Q: The target is a GP-PDE domain-containing protein from Alphaproteobacteria.

Target sequence: MRGQRQAGEGARRDPHPFLDHPLPIGFAHRGGALEVEENTMAAFAHAVALGFSHVETDVQATRDGVAVIFHDDTLERMTGEPVRVDALDWNELKRRRTRGGNAIPRLDELLAAWPGLFVNLEAKSDAAVAPMTEAIHAAGALRRVCVGSFAARRTAEAVRRLGPGLLWSPGQGGVLRLWLRGWGLPLSLPGFGALQVPPSHHGIPVVTRRFVAAAHAAGVQVHVWTVDDAAEMQRLLALGVDGLMSDRPSLLREVIAGWRR

Starting nanobody, numbered sequentially along the chain: QWQLVESGGGLVQAGGSLRLSCTASGFTSRIIFMGWYRQTAGNEREWVAFILRGGMLLYADSVKGRFTISRDNAKNTVYLQMNSLKPEDTAVYYCAALDRTKMEMSWGQGTPVTVSS

Predicted structure:
């Protein structure tokens, strides 16, 4: 079955639990942002009710160092209020409601609500890294998260705080190094276990058969974001990608079910 | 039609130097990276040195410290300065470039380098 392949460094060893699933892995992006309001407990509950084992989300920090589930630096897009997340203490932020009437979740709240849920976490600020790692540690969630950021310093700091057992995905530098390996430049790779990448970047194809083959030769899974079109989902699966992240988890579920058939 | 033209190969004694050049004819604003592979008889081509569009330089471990890649954008030319040459450096050296339009490697004809002991 196409979904039974396991990623690793090629040697026999216990695969990381986040990656040890029938392939392809579906991720509900921000909990399924085109179906339920993004980054809310309702969106994550929706994804879980659909049968998703994995979600993707974003982490910010309050002024007093609480890790919260929120994408933007300011509340304006989601609440209408032009205030920075890091200008409020948690006791102030918890009183806000999104335009859809939802509370802004804490990361610890998400991790506790579904102890079996695998969560891909993007650190959206430098200040978010310490509170994020504290919430992961307190929840005993090290083996069910993957941490990413566009800034390599943030993933490096997360690994420093949580240890080498943390699964992480690289920013542009690591993606570029892997992409170049596909063209025959056998550059060394940092210790990431997954590539979480767009299909293309500034008109240059990123996810190609060559890229996927290079990732798999290095024992690394490829997870592609954000893919909301069924034909594009199927095209990427045909290239051999290991996972897809979508704002349309209902559609993604149907596409994956059909693919495995 | 895009072409890559190499020059500068030849016969040299161990410890000597050679400078290879590769000129890209045609439209080059779309080159993602450009540089050098080499090939010995019966083996696959192996990478040697590359320069990326943004100026980043990459070297194979076997040539670090001995070879230097550089670029003259005005001439659309990439140079490989090969110093402290060893008999193991004997190969046909191929210029190669990746064009974002085709997403294919373009190859030169190759220029032979022989390093005698």
């Amino acid at each position: 079955m196409r979904g039974q392949r396991q990623a690793g460094e090629g040697a026999r060893r216990d695969p990381h639990p986040f990656l040890d699933h029938p392939l392809p892995i579906g991720f509900a992006h921000r909990g399924g942002a085109l179906e339920v309001e993004e980054n809310t407990m309702a969106a994550f509950a929706h994804a879980v009710a659909l049968g998703f084992s994995h979600v993707e989300t974003d982490v910010q920090a309050t002024r007093d160092g609480v890790a919260v589930i929120f994408h933007d630096d300011t509340l304006e897009r989601m609440t209408g209020e032009p205030v920075r997340v890091d200008a409020l203490d948690w006791n102030e932020l918890k009183r806000r409601r999104t335009r859809g009437g939802n509370a802004i979740p804490r990361l610890d709240e998400l991790l506790a609500a579904w102890p079996g849920l695998f969560v891909n976490l993007e650190a959206k600020s430098d200040a978010a890294v310490a509170p994020m790692t504290e919430a992961i540690h307190a929840a005993g969630a090290l083996r069910r998260v993957c941490v990413g950021s566009f800034a390599a310093r943030r993933t490096a700091e997360a690994v420093r705080r949580l240890g080498p057992g943390l699964l992480w995905s690289p920013g542009q530098g690591g993606v570029l190094r892997l992409w170049l390996r596909g063209w025959g430049l056998p550059l060394s790779l940092p210790g990431f276990g997954a590539l979480q990448v767009p299909p293309s970047h500034h008109g240059i194809p990123v996810v190609t058969r060559r890229f996927v083959a290079a990732a798999h030769a290095a024992g690394v899974q490829v997870h592609v974001w954000t893919v909301d079109d069924a034909a594009e989902m199927q095209r990427l699966l045909a290239l051999g990608v290991d996972g897809l992240m979508s704002d349309r988890p209902s559609l993604l579920r149907e596409v994956i079910a059909g693919w495995r058939r | 039609q895009w072409q890559l033209v190499e020059s500068g190969g030849g016969l040299v004694q161990a410890g000597g130097s050679l400078r290879l050049s590769c000129t890209a004819s045609g439209f080059t604003s779309r080159i993602i990276f450009m540089g050098w592979y080499r090939q010995t008889a019966g083996n696959e081509r192996e990478w040697v040195a590359f320069i990326l569009r943004g100026g980043m330089l990459l070297y194979a471990d076997s040539v670090k410290g001995r070879f230097t890649i550089s670029r003259d954008n005005a001439k659309n030319t990439v140079y490989l300065q090969m110093n402290s040459l060893k008999p193991e450096d004997t190969a046909v050296y191929y210029c190669a470039a990746l064009d974002r339009t085709k997403m294919e490697m373009s190859w030169g004809q190759g220029t032979p380098v022989t390093v005698s002991s």

A: Every structure and outcome here is computed, and none is measured.

Q: The first round changes the binder's CDR2. Would you keep the F50Y variant or drop it?

A: Drop it; predicted binding suffers badly. In the parent, the best design so far, Phe50 rests against the target's Leu185. With tyrosine, the binder cannot be placed reliably. The added hydroxyl may be unwelcome beside a hydrophobic side chain, but that is only an inference.

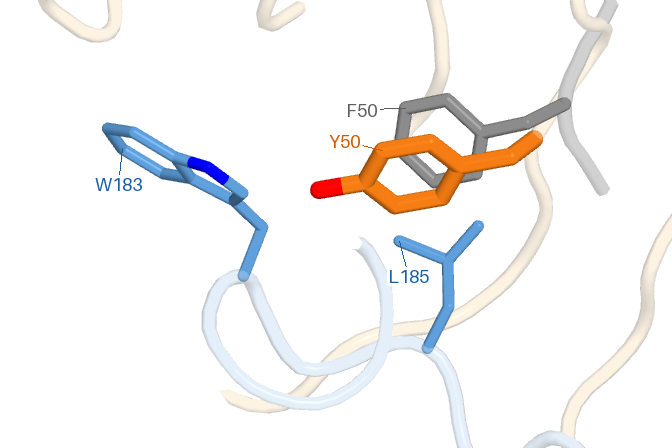
F50Y near target Trp183 and Leu185, with the old side chain gray, the new one orange and target residues blue. Throughout, dashed lines are the polar contacts of just the one model drawn; the text goes by what most predictions agree on, which may be fewer bonds.

Q: Explain how E104Y, in CDR3, changes binding to the target.

A: It erodes predicted binding. Glu104 only grazes the target's Trp183, and tyrosine does no more, so trading a negative charge for an aromatic ring buys no packing. The contacts don't explain the decline itself.

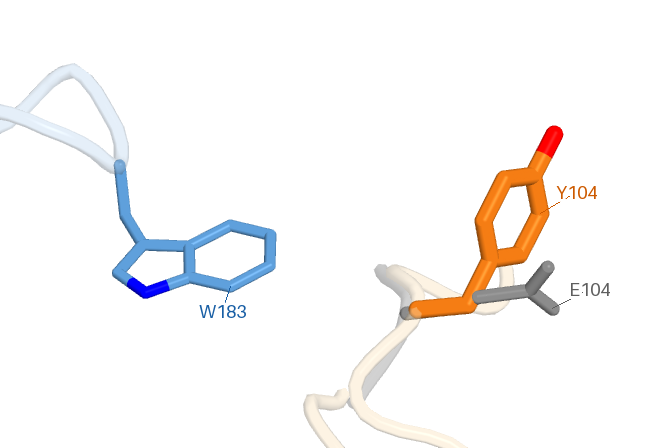
E104Y beside target Trp183.

Q: Does L52F, in CDR2, make this nanobody a better binder?

A: Yes, it is predicted to. Leu52 lies against the target's Leu176, whereas Phe52 settles on its Leu180. Meanwhile, the binder's Phe33 stops packing against Leu180, and its Trp47 loses the target's Leu187. The broad ring may cover Leu180 well enough to outweigh those losses. This variant becomes the parent.

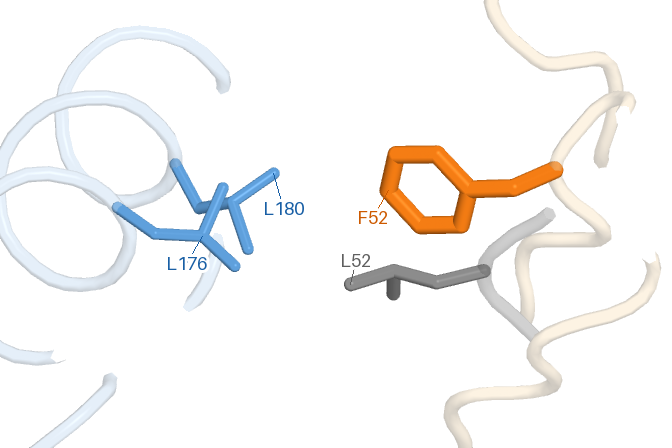
L52F with target Leu176 and Leu180.

Q: Assess whether the R100Y variant is likely to gain or lose affinity.

A: It is predicted to lose a great deal. In the parent, Arg100 of CDR3 hydrogen-bonds to the target's backbone at His202 and Gly203. Tyrosine merely brushes that loop at Gly203, Ile204 and Pro205. A rigid ring probably cannot stand in for arginine's flexible reach and multiple hydrogen-bond donors.

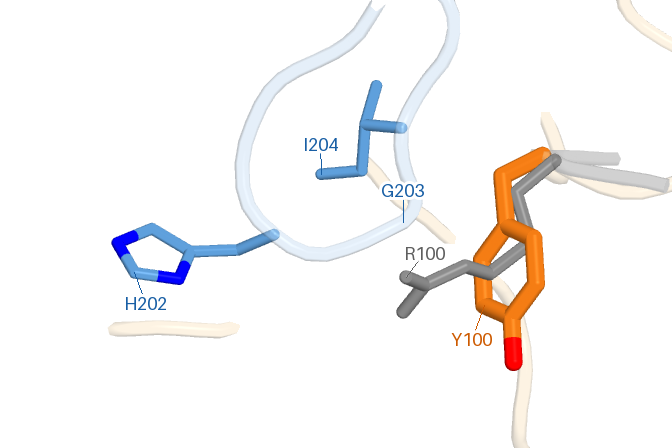
R100Y with target His202, Gly203 and Ile204.

Q: How would L98F change the interaction with the target?

A: It would be expected to weaken it sharply. Leu98, in CDR3, nestles against Trp179 and Trp183, one turn apart on a target helix. The phenylalanine variant has no dependable bound arrangement. Its side chain is still hydrophobic, so size or shape is the likelier problem.

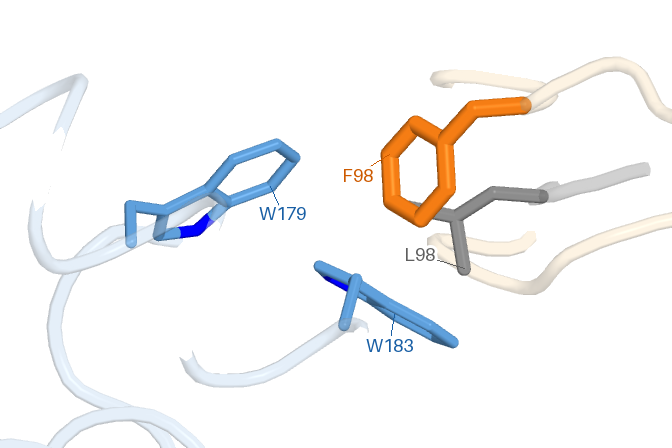
L98F beside target Trp179 and Trp183.

Q: If the parent acquires R100F, which direction would binding move?

A: Downward, by the prediction. Phe100 makes a hydrophobic contact with the target's Ile204, but its side chain cannot reproduce arginine's hydrogen bonds to His202 and Gly203. The packing apparently falls short of repaying that loss.

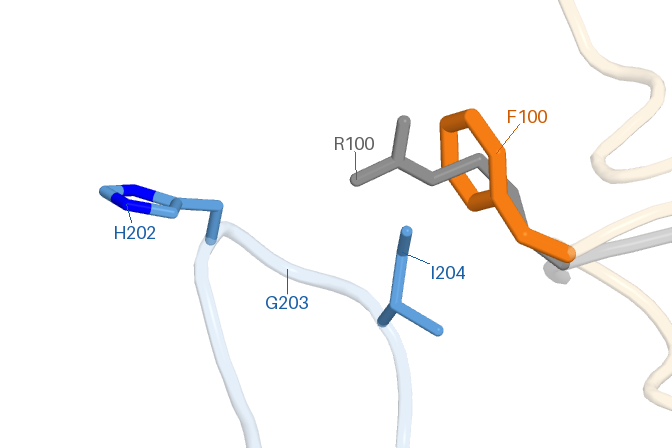
R100F near target His202, Gly203 and Ile204.

Q: Would you keep the L98Y variant or drop it?

A: Drop it; computed binding suffers heavily. Leucine sits against both target tryptophans, while tyrosine, like phenylalanine, leaves the binder's placement uncertain. Two aromatics faring alike suggests there is too little room for a ring, with or without a hydroxyl.

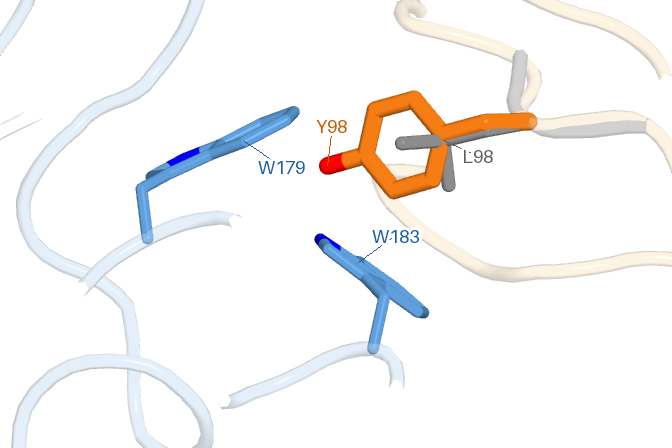
L98Y laid onto the parent's pose, with target Trp179 and Trp183.

Q: Briefly, what does R100S do to binding?

A: It erodes modelled binding. Serine makes only faint contact with the target's Pro205, and the bonds to His202 and Gly203 disappear. Its hydroxyl can donate a hydrogen bond, but the side chain is probably too short to reach. All three replacements lose those bonds, a plausible shared cost.

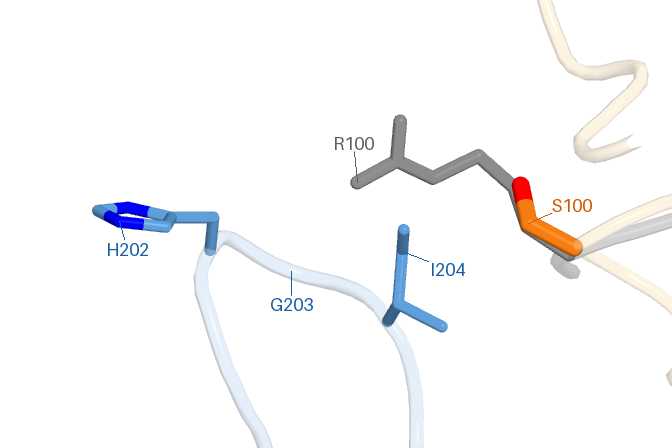
R100S alongside target His202, Gly203 and Ile204.

Q: Does M103L, in CDR3, make this a better binder?

A: No, a much worse one in the prediction. Met103 spans the target's helical Trp179 and loop residue Pro205, whereas leucine retains only Pro205. Methionine's longer, unbranched chain seems suited to touching both at once.

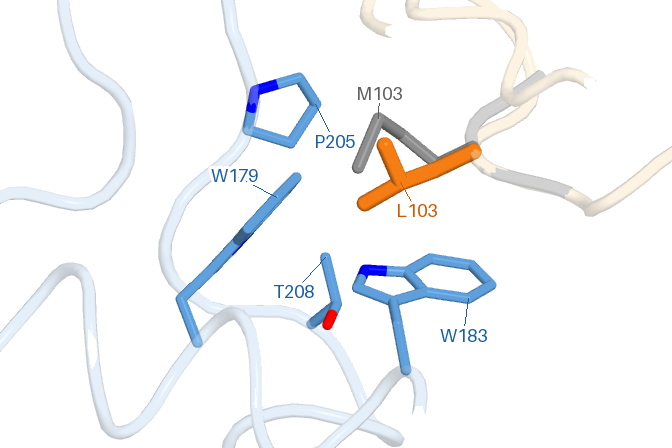
M103L with target Trp179, Trp183, Pro205 and Thr208.

Q: Is the L98I variant likely to gain or lose affinity?

A: It is expected to lose affinity. Isoleucine holds on to the target's Trp183 but gives up Trp179, while the binder's Arg100 gains packing against the target's Ile204. Isoleucine matches leucine in size but branches nearer the backbone, which points to shape as the cause.

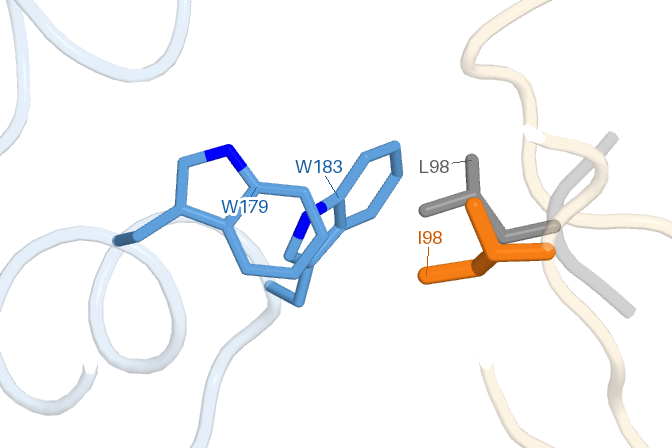
L98I next to target Trp179 and Trp183.

Q: How would M103W change the interaction?

A: It would weaken it greatly, according to the prediction. Methionine bridges the target's Trp179 and Pro205, but with tryptophan no trustworthy complex emerges. The rigid double ring may be too bulky for a space that suits a slender, flexible chain.

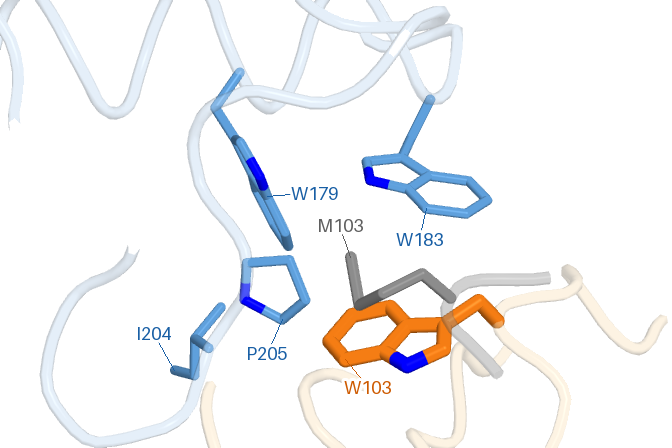
M103W with target Trp179, Trp183, Ile204 and Pro205.

Q: Suppose the parent acquires L98V. Which way would binding move?

A: Upward, by the prediction. Of leucine's two target partners, valine keeps Trp183 and loses Trp179. Isoleucine does the same with the opposite outcome, so these contacts don't explain the gain. Perhaps the smaller valine fits a tight spot more easily. The parent now carries both L52F and L98V.

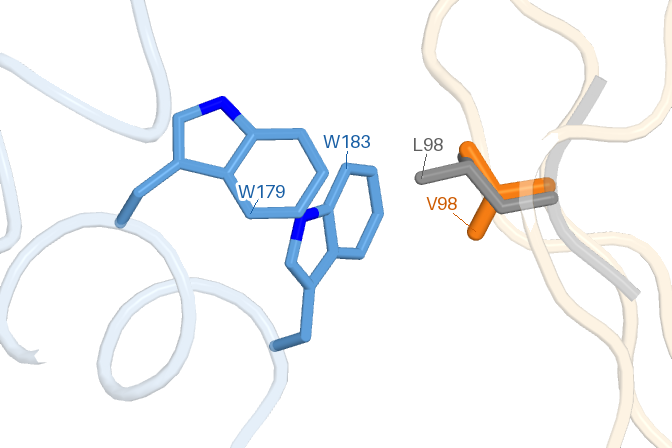
L98V beside target Trp179 and Trp183.

Q: This round's change is L58F, in CDR2. Keep it or drop it?

A: Drop it; predicted binding falls steeply. Leu58 only skims the target's Leu180 and Leu185, while Phe58 presses against Leu180 and Leu187. The binder's Phe33 regains Leu180 and its Trp47 regains Leu187, but Phe52 shifts from Leu180 to the target's Leu176. The new ring may displace Phe52 from its favored spot, so extra contacts need not mean a better fit.

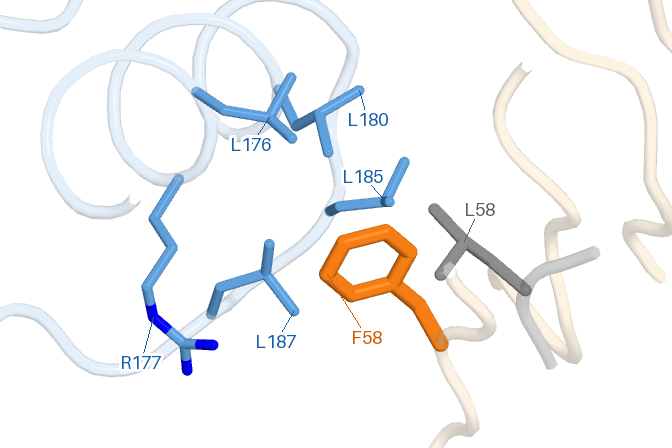
L58F with target Leu176, Arg177, Leu180, Leu185 and Leu187.

Q: How does L58I change binding?

A: It erodes predicted binding. Isoleucine keeps a glancing contact with the target's Leu180 and loses the one with Leu185. Such light contacts explain little, though branching near the backbone may fit less comfortably here.

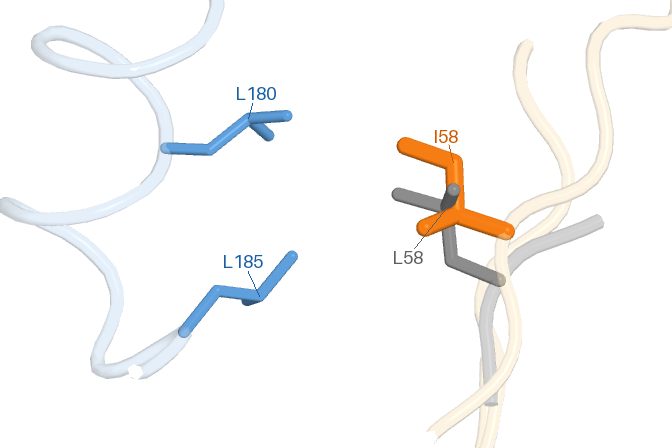
L58I near target Leu180 and Leu185.

Q: Which design comes out best overall?

A: The one carrying L52F and L98V. It is predicted to bind far better than the starting nanobody, with moderate confidence in the modelled interface.

Its sequence: QWQLVESGGGLVQAGGSLRLSCTASGFTSRIIFMGWYRQTAGNEREWVAFIFRGGMLLYADSVKGRFTISRDNAKNTVYLQMNSLKPEDTAVYYCAAVDRTKMEMSWGQGTPVTVSS

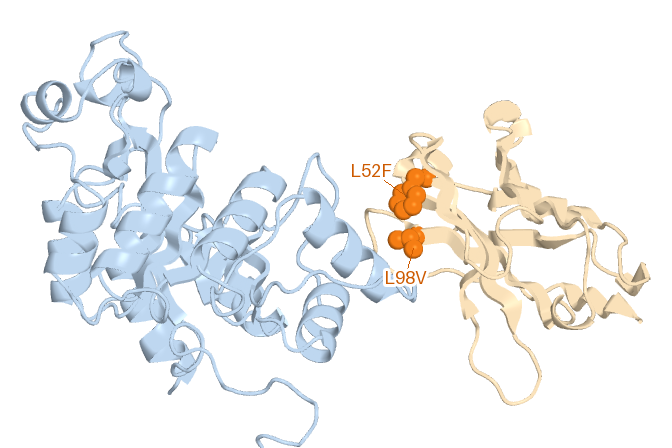
The final complex, with the target pale blue, the binder pale orange and the L52F and L98V side chains as orange spheres.

Q: What does this target want from a binder?

A: The predictions favor closely fitted hydrophobic side chains over one helix and nearby loops. The target's Trp183 is the hub: the binder's Phe33, Val98 and Met105 pack around it, and framework Tyr37 hydrogen-bonds to its backbone. The binder's Phe52 covers Leu180, its Trp47 and Phe50 meet Leu185, and its Ile32 meets Ile204. Met103 links the target's Trp179, Pro205 and Thr208.

Among the binder positions varied, they favor phenylalanine at 50 and 52, leucine at 58, small valine at 98, flexible methionine at 103 and glutamate over tyrosine at 104. Arginine beats every replacement tried at 100, although its hydrogen bonds are not among the final design's main contacts. They argue against aromatic rings at 58, 98, 100 and 103, a hydroxyl at 50, and treating leucine, isoleucine and methionine as interchangeable.